# Fitting a helical minibinder to a DUF484 family protein

A helical surface that mixes nonpolar and acidic side chains poses a double problem: a binder must cover the leucines, isoleucine and methionine without stranding the nearby carboxylates away from water or a polar partner. The target here, a DUF484 family protein from Gallaecimonas, presented such a surface, and the binder was an 88-residue minibinder with three helices.

Target sequence: MSESNTASLLALDEDLIAEYLESNPDFFHRNPRLLERLRLPHGERGSVSLLERQLELARHRHQNLEEEITGLLSVAAHNEQVAVACHRLSLEAMASSSLDQLIALLGEGVRRHLGMEISRLVLCARLAETQHKALQSVYARLEKGAYFGRLTEDEKRLLLGHAPQRAGSLALMPVRKDAELLGIWVIASPDPGHFQPDMDALLISQLCEVVALKIASFGHGRLR

Starting binder sequence: SDDDERDRRELRRLARKIRRDGGLDGLSLRELRFILRYLRRFIRFLEEQIDFYGRSDDGRRFYRQYRRQLRRAHRVESHLLDAIEAAE

A model of the two together, with the target as the first chain:
């Protein structure tokens, strides 16, 4: 082979080379030593073989695929459980005949359907002025909707009852009608990863709308 | 119901198996089809939430989050369909 023919062949454009390799999938099978000698730029190592790079990409894709699948399946299962629980609780709330029955339902139903150990509906109309003052920071945090986070010890005592328990995760759901806060629904679990706030907020807020309508129907909300 | 709880238990079992195996290769055709049916229920739920939040300016953050989850769900659906085709 002459040098001039070799130099002419090496002047191929990148698109033609890529098209050739795509049209000849057995090329590297026929040329295994070339596959091992090809080097790719690498920011940390200077260069790596094409085979090493393909193995890196395959490993990253395989790890990402597994995590993506299992992560999504976990989200789907949790979401179905919450959606079914909220639907059942909404039906039971609509059937309630008194405010005390509604409060009891939310406690028992959340434990039964969502696996939460703590559920308490705190009605604003039943709070003393000193308790309202102690909860002003909570009211401010609820202006954006549901709150997922920590409370001070005084806030826990007012919202969780006589003996505040260690909670790994905690959700405060505002119960509103016509922008008026009628109550705060406190839900807690010892599991710090129990809530998925971006998925749970809609489902629980729809239930909170039903609860707000029922509270107002019993005449315990602030009517103005 | 007992059937809904049984389905969630099976889905969690299969998720653990996928994690153990590092992928879908260890699943039977029946198991793959079960996961696909469950995933499609979740996709329908996501589409309903996206439609609901698309009507509200206040819900734009949740709209974007549900859209992100829907894109994830469609990618997983594509992988399941490929695995089902390979197993048939």
């Amino acid at each position: 082979m002459s040098e001039s023919n070799t130099a002419s062949l090496l002047a191929l454009d990148e698109d033609l080379i890529a098209e050739y390799l795509e049209s000849n999938p057995d090329f590297f099978h026929r040329n295994p030593r070339l596959l091992e000698r090809l080097r790719l730029p690498h920011g940390e190592r200077g260069s790596v073989s094409l085979l090493e790079r393909q193995l890196e990409l395959a490993r990253h894709r395989h790890q990402n695929l597994e995590e993506e699948i299992t992560g999504l399946l976990s989200v789907a299962a949790h979401n179905e459980q919450v959606a079914v629980a909220c639907h059942r609780l909404s039906l039971e709330a609509m059937a309630s005949s008194s405010l005390d029955q509604l409060i009891a339902l939310l406690g028992e139903g959340v434990r039964r359907h969502l696996g939460m150990e703590i559920s308490r509906l705190v009605l604003c109309a039943r709070l003393a002025e000193t308790q309202h003052k102690a909860l002003q920071s909570v009211y401010a945090r609820l202006e954006k909707g549901a709150y997922f986070g920590r409370l001070t010890e005084d806030e826990k005592r007012l919202l969780l009852g006589h003996a505040p328990q260690r909670a790994g995760s905690l959700a405060l759901m505002p119960v509103r009608k016509d922008a008026e806060l009628l109550g705060i629904w406190v839900i807690a679990s010892p599991d710090p990863g129990h809530f998925q706030p971006d998925m749970d907020a809609l489902l629980i807020s729809q239930l909170c709308e039903v609860v707000a309508l029922k509270i107002a129907s019993f005449g315990h909300g602030r009517l103005r | 119901s007992d059937d809904d709880e049984r389905d969630r238990r099976e889905l969690r079992r299969l998720a653990r198996k996928i994690r153990r195996d590092g992928g879908l290769d260890g699943l039977s055709l029946r198991e793959l089809r079960f996961i696909l049916r469950y995933l499609r229920r979740f996709i329908r739920f996501l589409e309903e939430q996206i439609d609901f939040y698309g009507r509200s300016d206040d819900g734009r953050r949740f709209y974007r989050q549900y859209r992100r989850q829907l894109r994830r769900a469609h990618r997983v659906e594509s992988h399941l369909l490929d695995a089902i085709e390979a197993a048939e």

All structures and outcomes described here were computed, not measured.

In the starting model, binder helices 1 and 2 lay against the target stretch from E66 to Q81, with helix 2 also reaching target M199 and L203. Helix 3 met target L65, E68, I69, L72 and M199. Each design introduced mutations into the binder's parent sequence, meaning the best one found so far, and was compared with it.

## Design 1: L11→V + A15→I

L11→V + A15→I was a predicted gain for binding. In helix 1, binder A15 had only grazed target T70 and L73, whereas the larger isoleucine packed against both and reached S74. Position 11 moved the other way, as valine loosened the leucine's hold on target L73 and A77. Binder R8 also gained packing against target E80, while R19 lost its salt bridge and packing with E66.

Better filling at position 15 was a plausible source of the gain, although the mutations were not tested separately. Both entered the parent sequence.

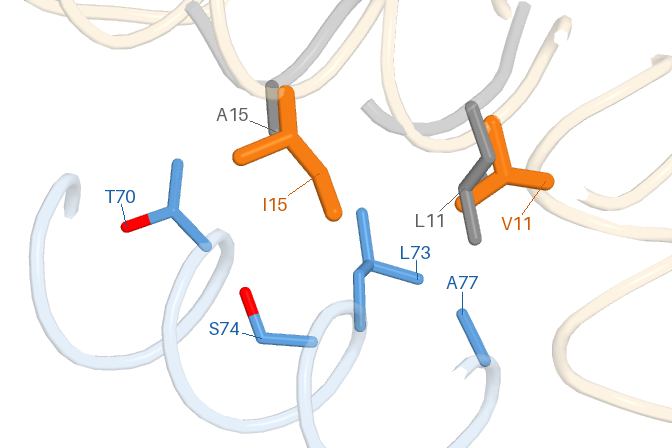
L11→V + A15→I beside target T70, L73, S74 and A77, with old side chains in gray, new ones in orange and target residues in blue. The close-ups each come from a single predicted structure, whose polar contacts are dashed; the description keeps to bonds found in a majority of the models.

## Design 2: R19→I

For binding to the target, R19→I was predicted to be inconsequential. Arginine and isoleucine at this helix 1 position both rested on target T70. With the salt bridge to target E66 already gone, the charge apparently had little to contribute. The parent kept R19.

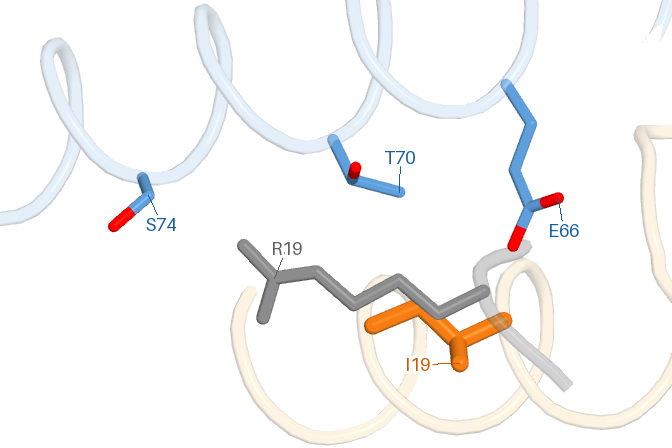
R19→I near target E66, T70 and S74.

## Design 3: F52→D

F52→D on the binder raised predicted binding relative to the parent sequence. Neither residue at this helix 2 position made steady contact with the target, so the contacts did not explain the improvement. Replacing an aromatic ring with a carboxylate may have suited the arginine-rich binder itself, but that was conjecture. D52 was carried forward.

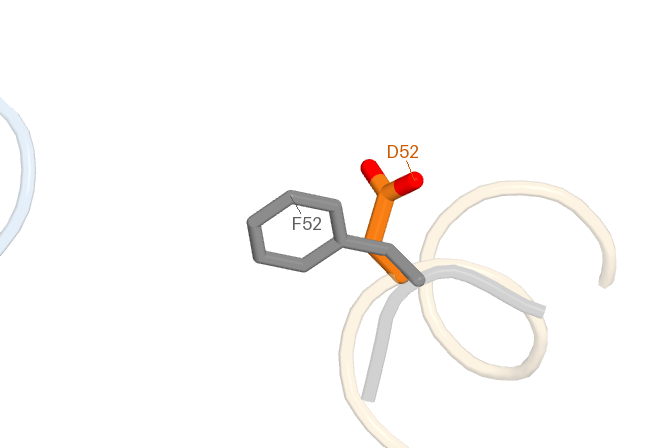
F52→D, with no target residue close enough to be drawn.

## Design 4: R19→H + L24→P

R19→H + L24→P was binding-neutral in the prediction. Histidine kept the contact with target T70 and added a hydrogen bond to E66. In the loop after helix 1, proline retained the leucine's packing on target I69 and extended it to L65. Binder V11 and L39 also settled against target L73 and L72, respectively. The extra contacts brought no net advantage, and neither mutation was kept.

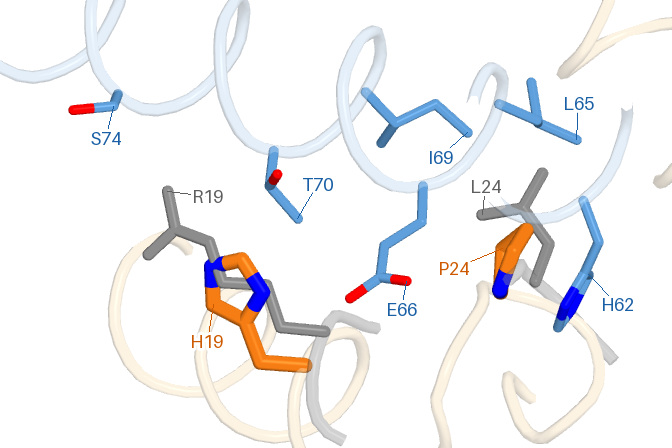
R19→H + L24→P beside target L65, E66, I69 and T70.

## Design 5: Q69→Y

For modelled binding, Q69→Y made little difference. Binder Q69, in helix 3, had packed on target M199. Tyrosine preserved that contact, reached V75 and D198, and formed a hydrogen bond to D198. Such a bond replaces interactions that both partners could make with water, which may be why the broader contact earned so little. Q69 remained.

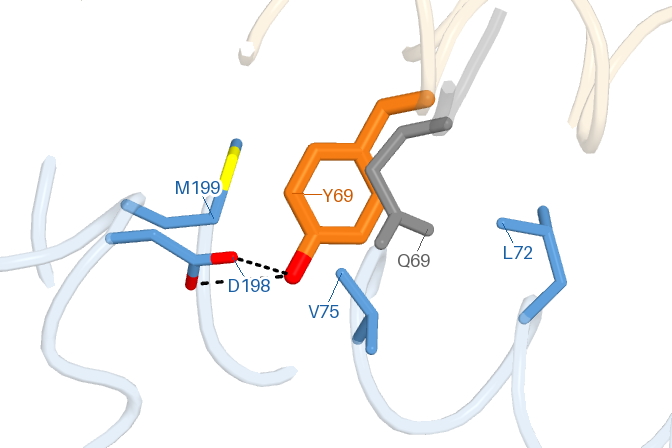
Q69→Y among target L72, V75, D198 and M199.

## Design 6: L46→F

L46→F lowered the binder's predicted binding against that of the parent. In helix 2, leucine had lain just within reach of target M199, and phenylalanine packed against it. However, binder F42, one turn away, lost its own contact with M199, and a new contact between binder L39 and target L72 did not compensate. The added ring seemed to compete with F42 for the same methionine, and L46 was retained.

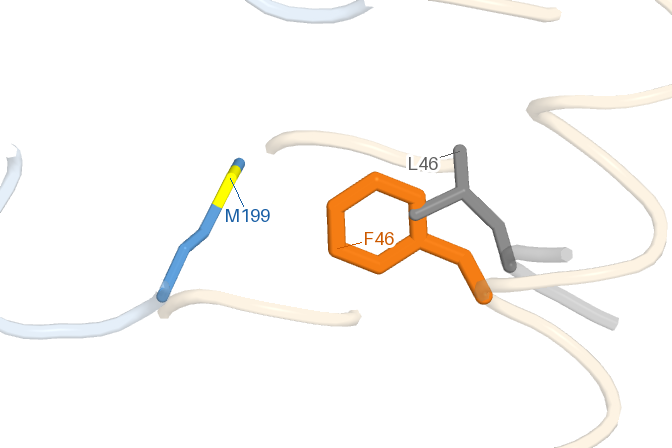
L46→F next to target M199.

## Design 7: Y38→H + H79→K

Y38→H + H79→K was a large predicted loss for binding. In the parent, binder Y38 in helix 2 had covered target A76, A77 and E80 and hydrogen-bonded to E80, while binder H79 in helix 3 had packed on target L65 and I69. The variant could not be placed on the target with confidence, so its contacts were unknown.

Histidine is shorter than tyrosine and might have failed to span the alanines and the glutamate, while lysine would have brought a charge to a nonpolar patch. Either or both could have been responsible, and the pair was discarded.

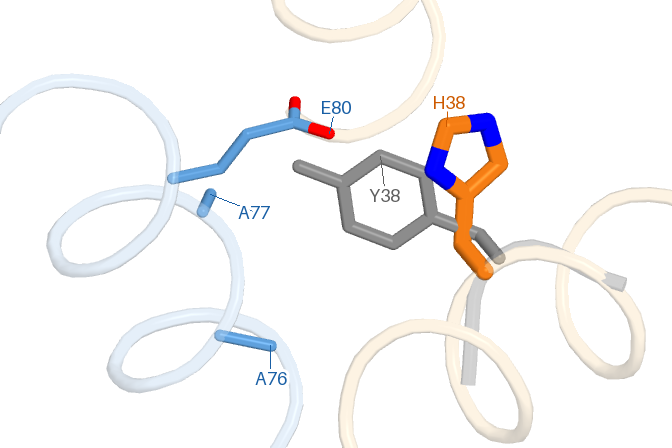
Y38→H near target A76, A77 and E80, with the variant laid onto the parent's pose.

## Design 8: Y53→K + Y66→H

For binding to the target, Y53→K + Y66→H was computed to be beneficial. Binder Y53, at the end of helix 2, had packed on target L202 and hydrogen-bonded to Q206, whereas lysine made no lasting contact. In helix 3, histidine preserved the tyrosine's packing on target M199 and L202, and nearby binder Q69 gained contact with target V75.

Removing bulk may have let helix 3 settle more comfortably, but the contacts gave no clear explanation, and neither mutation could be credited alone. Both joined the parent sequence.

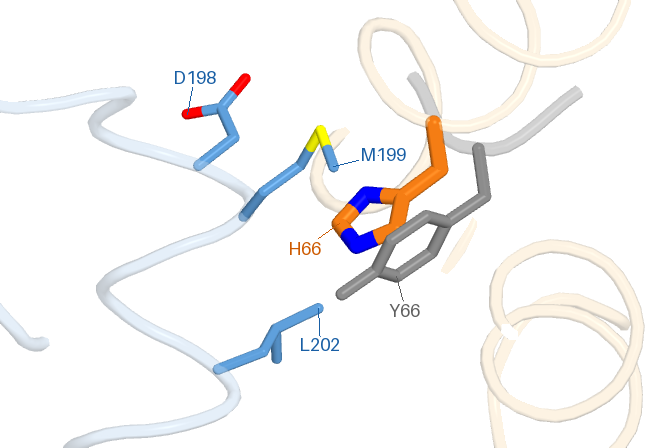
Y66→H beside target D198, M199 and L202.

## Design 9: V11→S + F45→Y

V11→S + F45→Y left predicted binding level with the parent. Valine had only brushed target L73 and A77, and serine kept just the faint contact with A77. In helix 2, tyrosine packed on target N79 and L203 as phenylalanine had.

Elsewhere, binder Q65 gained a hydrogen bond to the backbone of target D198 and packing on M199. Binder R8 lost its salt bridge to target E80, and Y38 lost contact with A76. These changes may have offset one another, and the parent was unchanged.

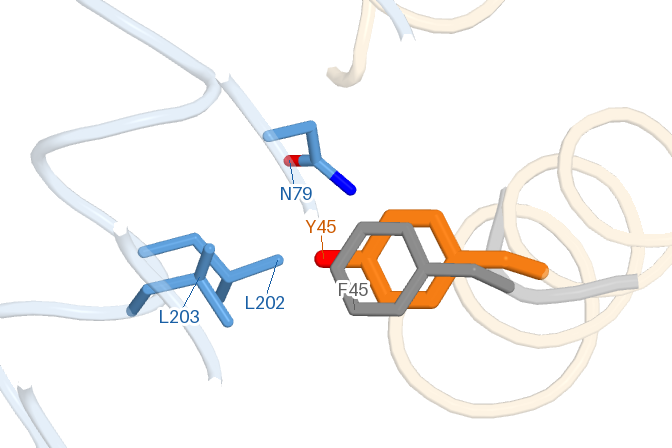
F45→Y beside target N79, L202 and L203.

## Design 10: D4→F + Q69→Y

D4→F + Q69→Y was predicted to be binding-neutral. Near the start of helix 1, binder D4 had placed a negative charge close to target E80. Phenylalanine removed it and packed on E80 and V84. Tyrosine at binder position 69 contacted target V75 and M199, as glutamine now did, without the hydrogen bond seen in design 5. The like-charge pairing apparently cost little, perhaps because binder arginines also flanked E80. Neither mutation was adopted.

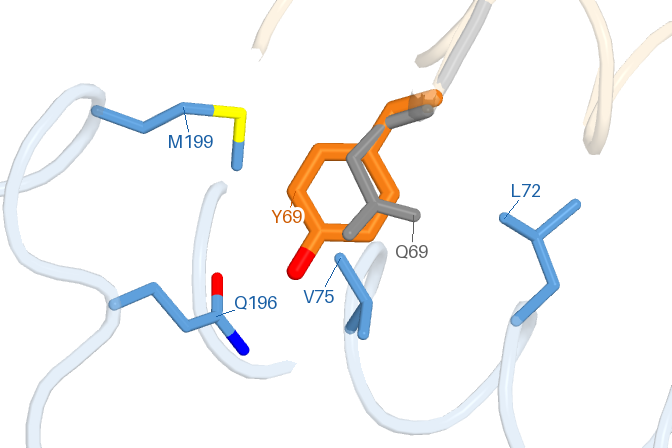
Q69→Y near target L72, V75, Q196 and M199.

## Design 11: H79→L

For predicted binding, H79→L was of little consequence. In this parent, binder H79 packed on target L65, and leucine reached both L65 and I69. An aliphatic side chain suited these neighbors chemically, but histidine evidently served about as well and was kept. The result left open whether lysine here had contributed to the loss in design 7.

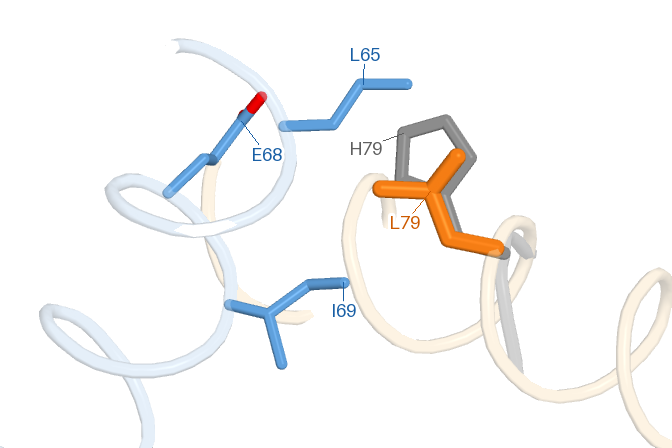
H79→L beside target L65, E68 and I69.

## Design 12: L24→I + A73→D

L24→I + A73→D took modelled binding below that of the parent. The loop residue still packed on target I69, and binder position 73, in helix 3, still packed on target L72. Binder V11, L39 and L46 gained contacts with target L73, L72 and M199, respectively, while binder Q69 lost target V75.

Pressing a carboxylate against a leucine probably carried a desolvation cost, though isoleucine's different branching could also have mattered. The pair was set aside.

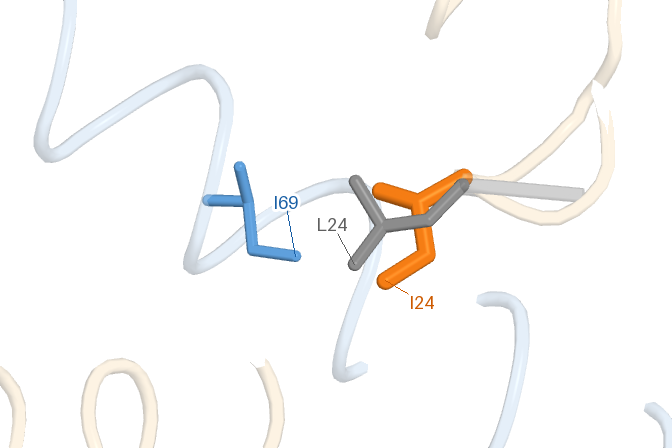
L24→I against target I69.

## Design 13: R12→K + I18→V

R12→K + I18→V came out neutral for predicted binding. In helix 1, lysine gave up the arginine's hydrogen bond to target Q81 and barely reached that residue, while valine maintained the isoleucine's packing on target T70. Neither the hydrogen bond nor the extra carbon appeared essential. The parent retained R12 and I18.

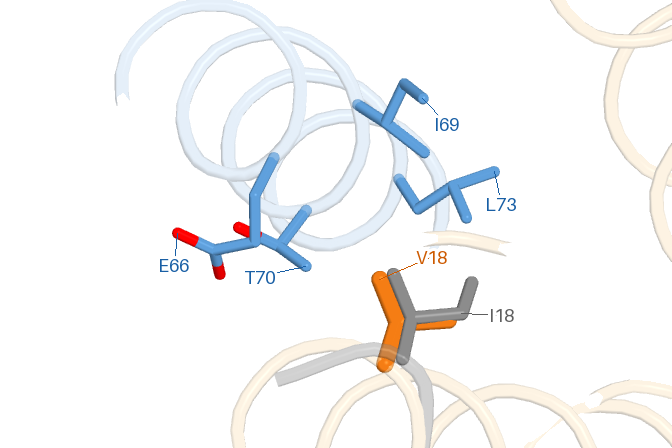
I18→V near target E66, I69, T70 and L73.

## Design 14: L24→F + F42→M

For binding to the target, L24→F + F42→M was predicted to be very harmful. Phenylalanine in the loop packed on target L65 as well as I69. In helix 2, binder F42 had contacted target L72, V75, A76, N79 and M199, but methionine held only L72 and A76. Binder F45 also lost target N79, and Q69 lost V75, despite added helix 1 contacts with target E66, L73 and A77.

A flexible methionine probably could not replace the broad ring that had bridged the target helices, although a penalty from the bulkier loop residue could not be excluded. Both mutations were dropped.

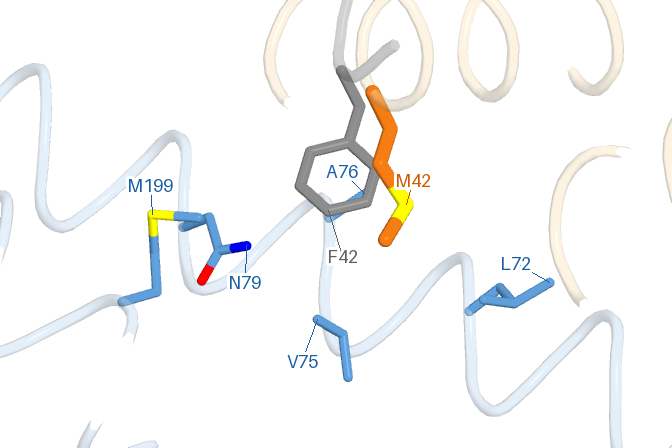
F42→M among target L72, V75, A76, N79 and M199.

## Design 15: I15→S + R41→S

I15→S + R41→S reduced predicted binding relative to the parent. Serine at position 15 only skimmed target T70 and L73 and lost S74, much like the original alanine. Serine at position 41, in helix 2, gave up the arginine's salt bridge to target E80. Binder L39 gained target L72, while Q69 lost V75. Lost packing and lost charge pairing were both plausible causes, and neither mutation was kept.

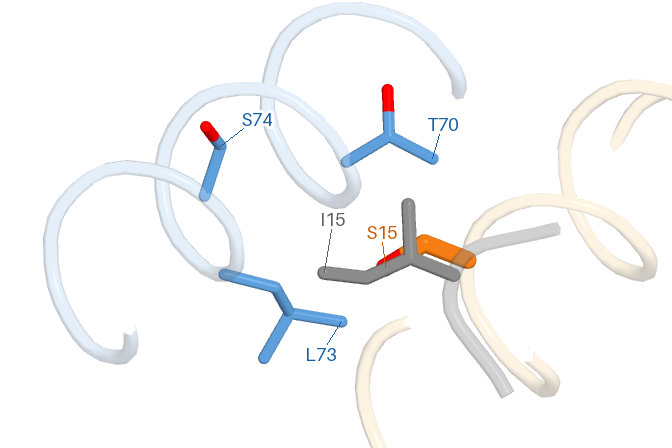
I15→S beside target T70, L73 and S74.

## The resulting binder

The best sequence overall was design 8, which carried L11→V + A15→I + F52→D + Y53→K + Y66→H. Its predicted binding was far better than that of the starting design, and its interface was modelled with confidence.

Final binder sequence: SDDDERDRREVRRLIRKIRRDGGLDGLSLRELRFILRYLRRFIRFLEEQIDDKGRSDDGRRFYRQHRRQLRRAHRVESHLLDAIEAAE

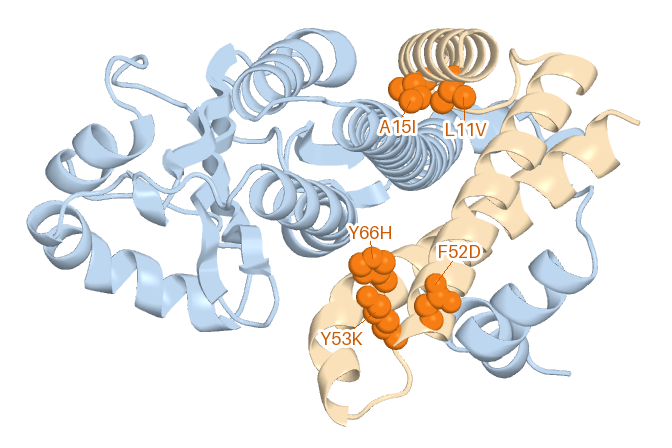
The final complex, with the target in pale blue, the binder in pale orange and side chains that differ from the start as orange spheres.

## What the predictions favored at this site

The predictions favored nonpolar packing along the target helix from I69 to A77, with polar partners for target E80. The interface appeared to rest on a sizeable aliphatic residue at binder position 15 against target T70, L73 and S74, and a phenylalanine at 42 between target L72 and M199. Binder Y38 supplied both a ring over the target's alanines and a hydrogen bond to E80, which binder R8 and R41 also engaged. These preferences were inferences, since positions 15, 38, 41 and 42 were only mutated alongside others.

Binder positions 11, 12, 18, 19, 45, 69 and 79 tolerated at least one alternative, and added contacts there brought no predicted gain. Near the target's M199 helix, the preferred combination was lysine at binder position 53 and histidine at 66, while position 52, away from the target, favored aspartate over phenylalanine.

The predictions argued against phenylalanine at binder position 46. With less certainty, they also discouraged an acid facing target L72, smaller side chains at binder positions 15, 38, 41 and 42, and lysine at 79. Isoleucine and phenylalanine at loop position 24 appeared only in weaker designs, leaving leucine the safer choice.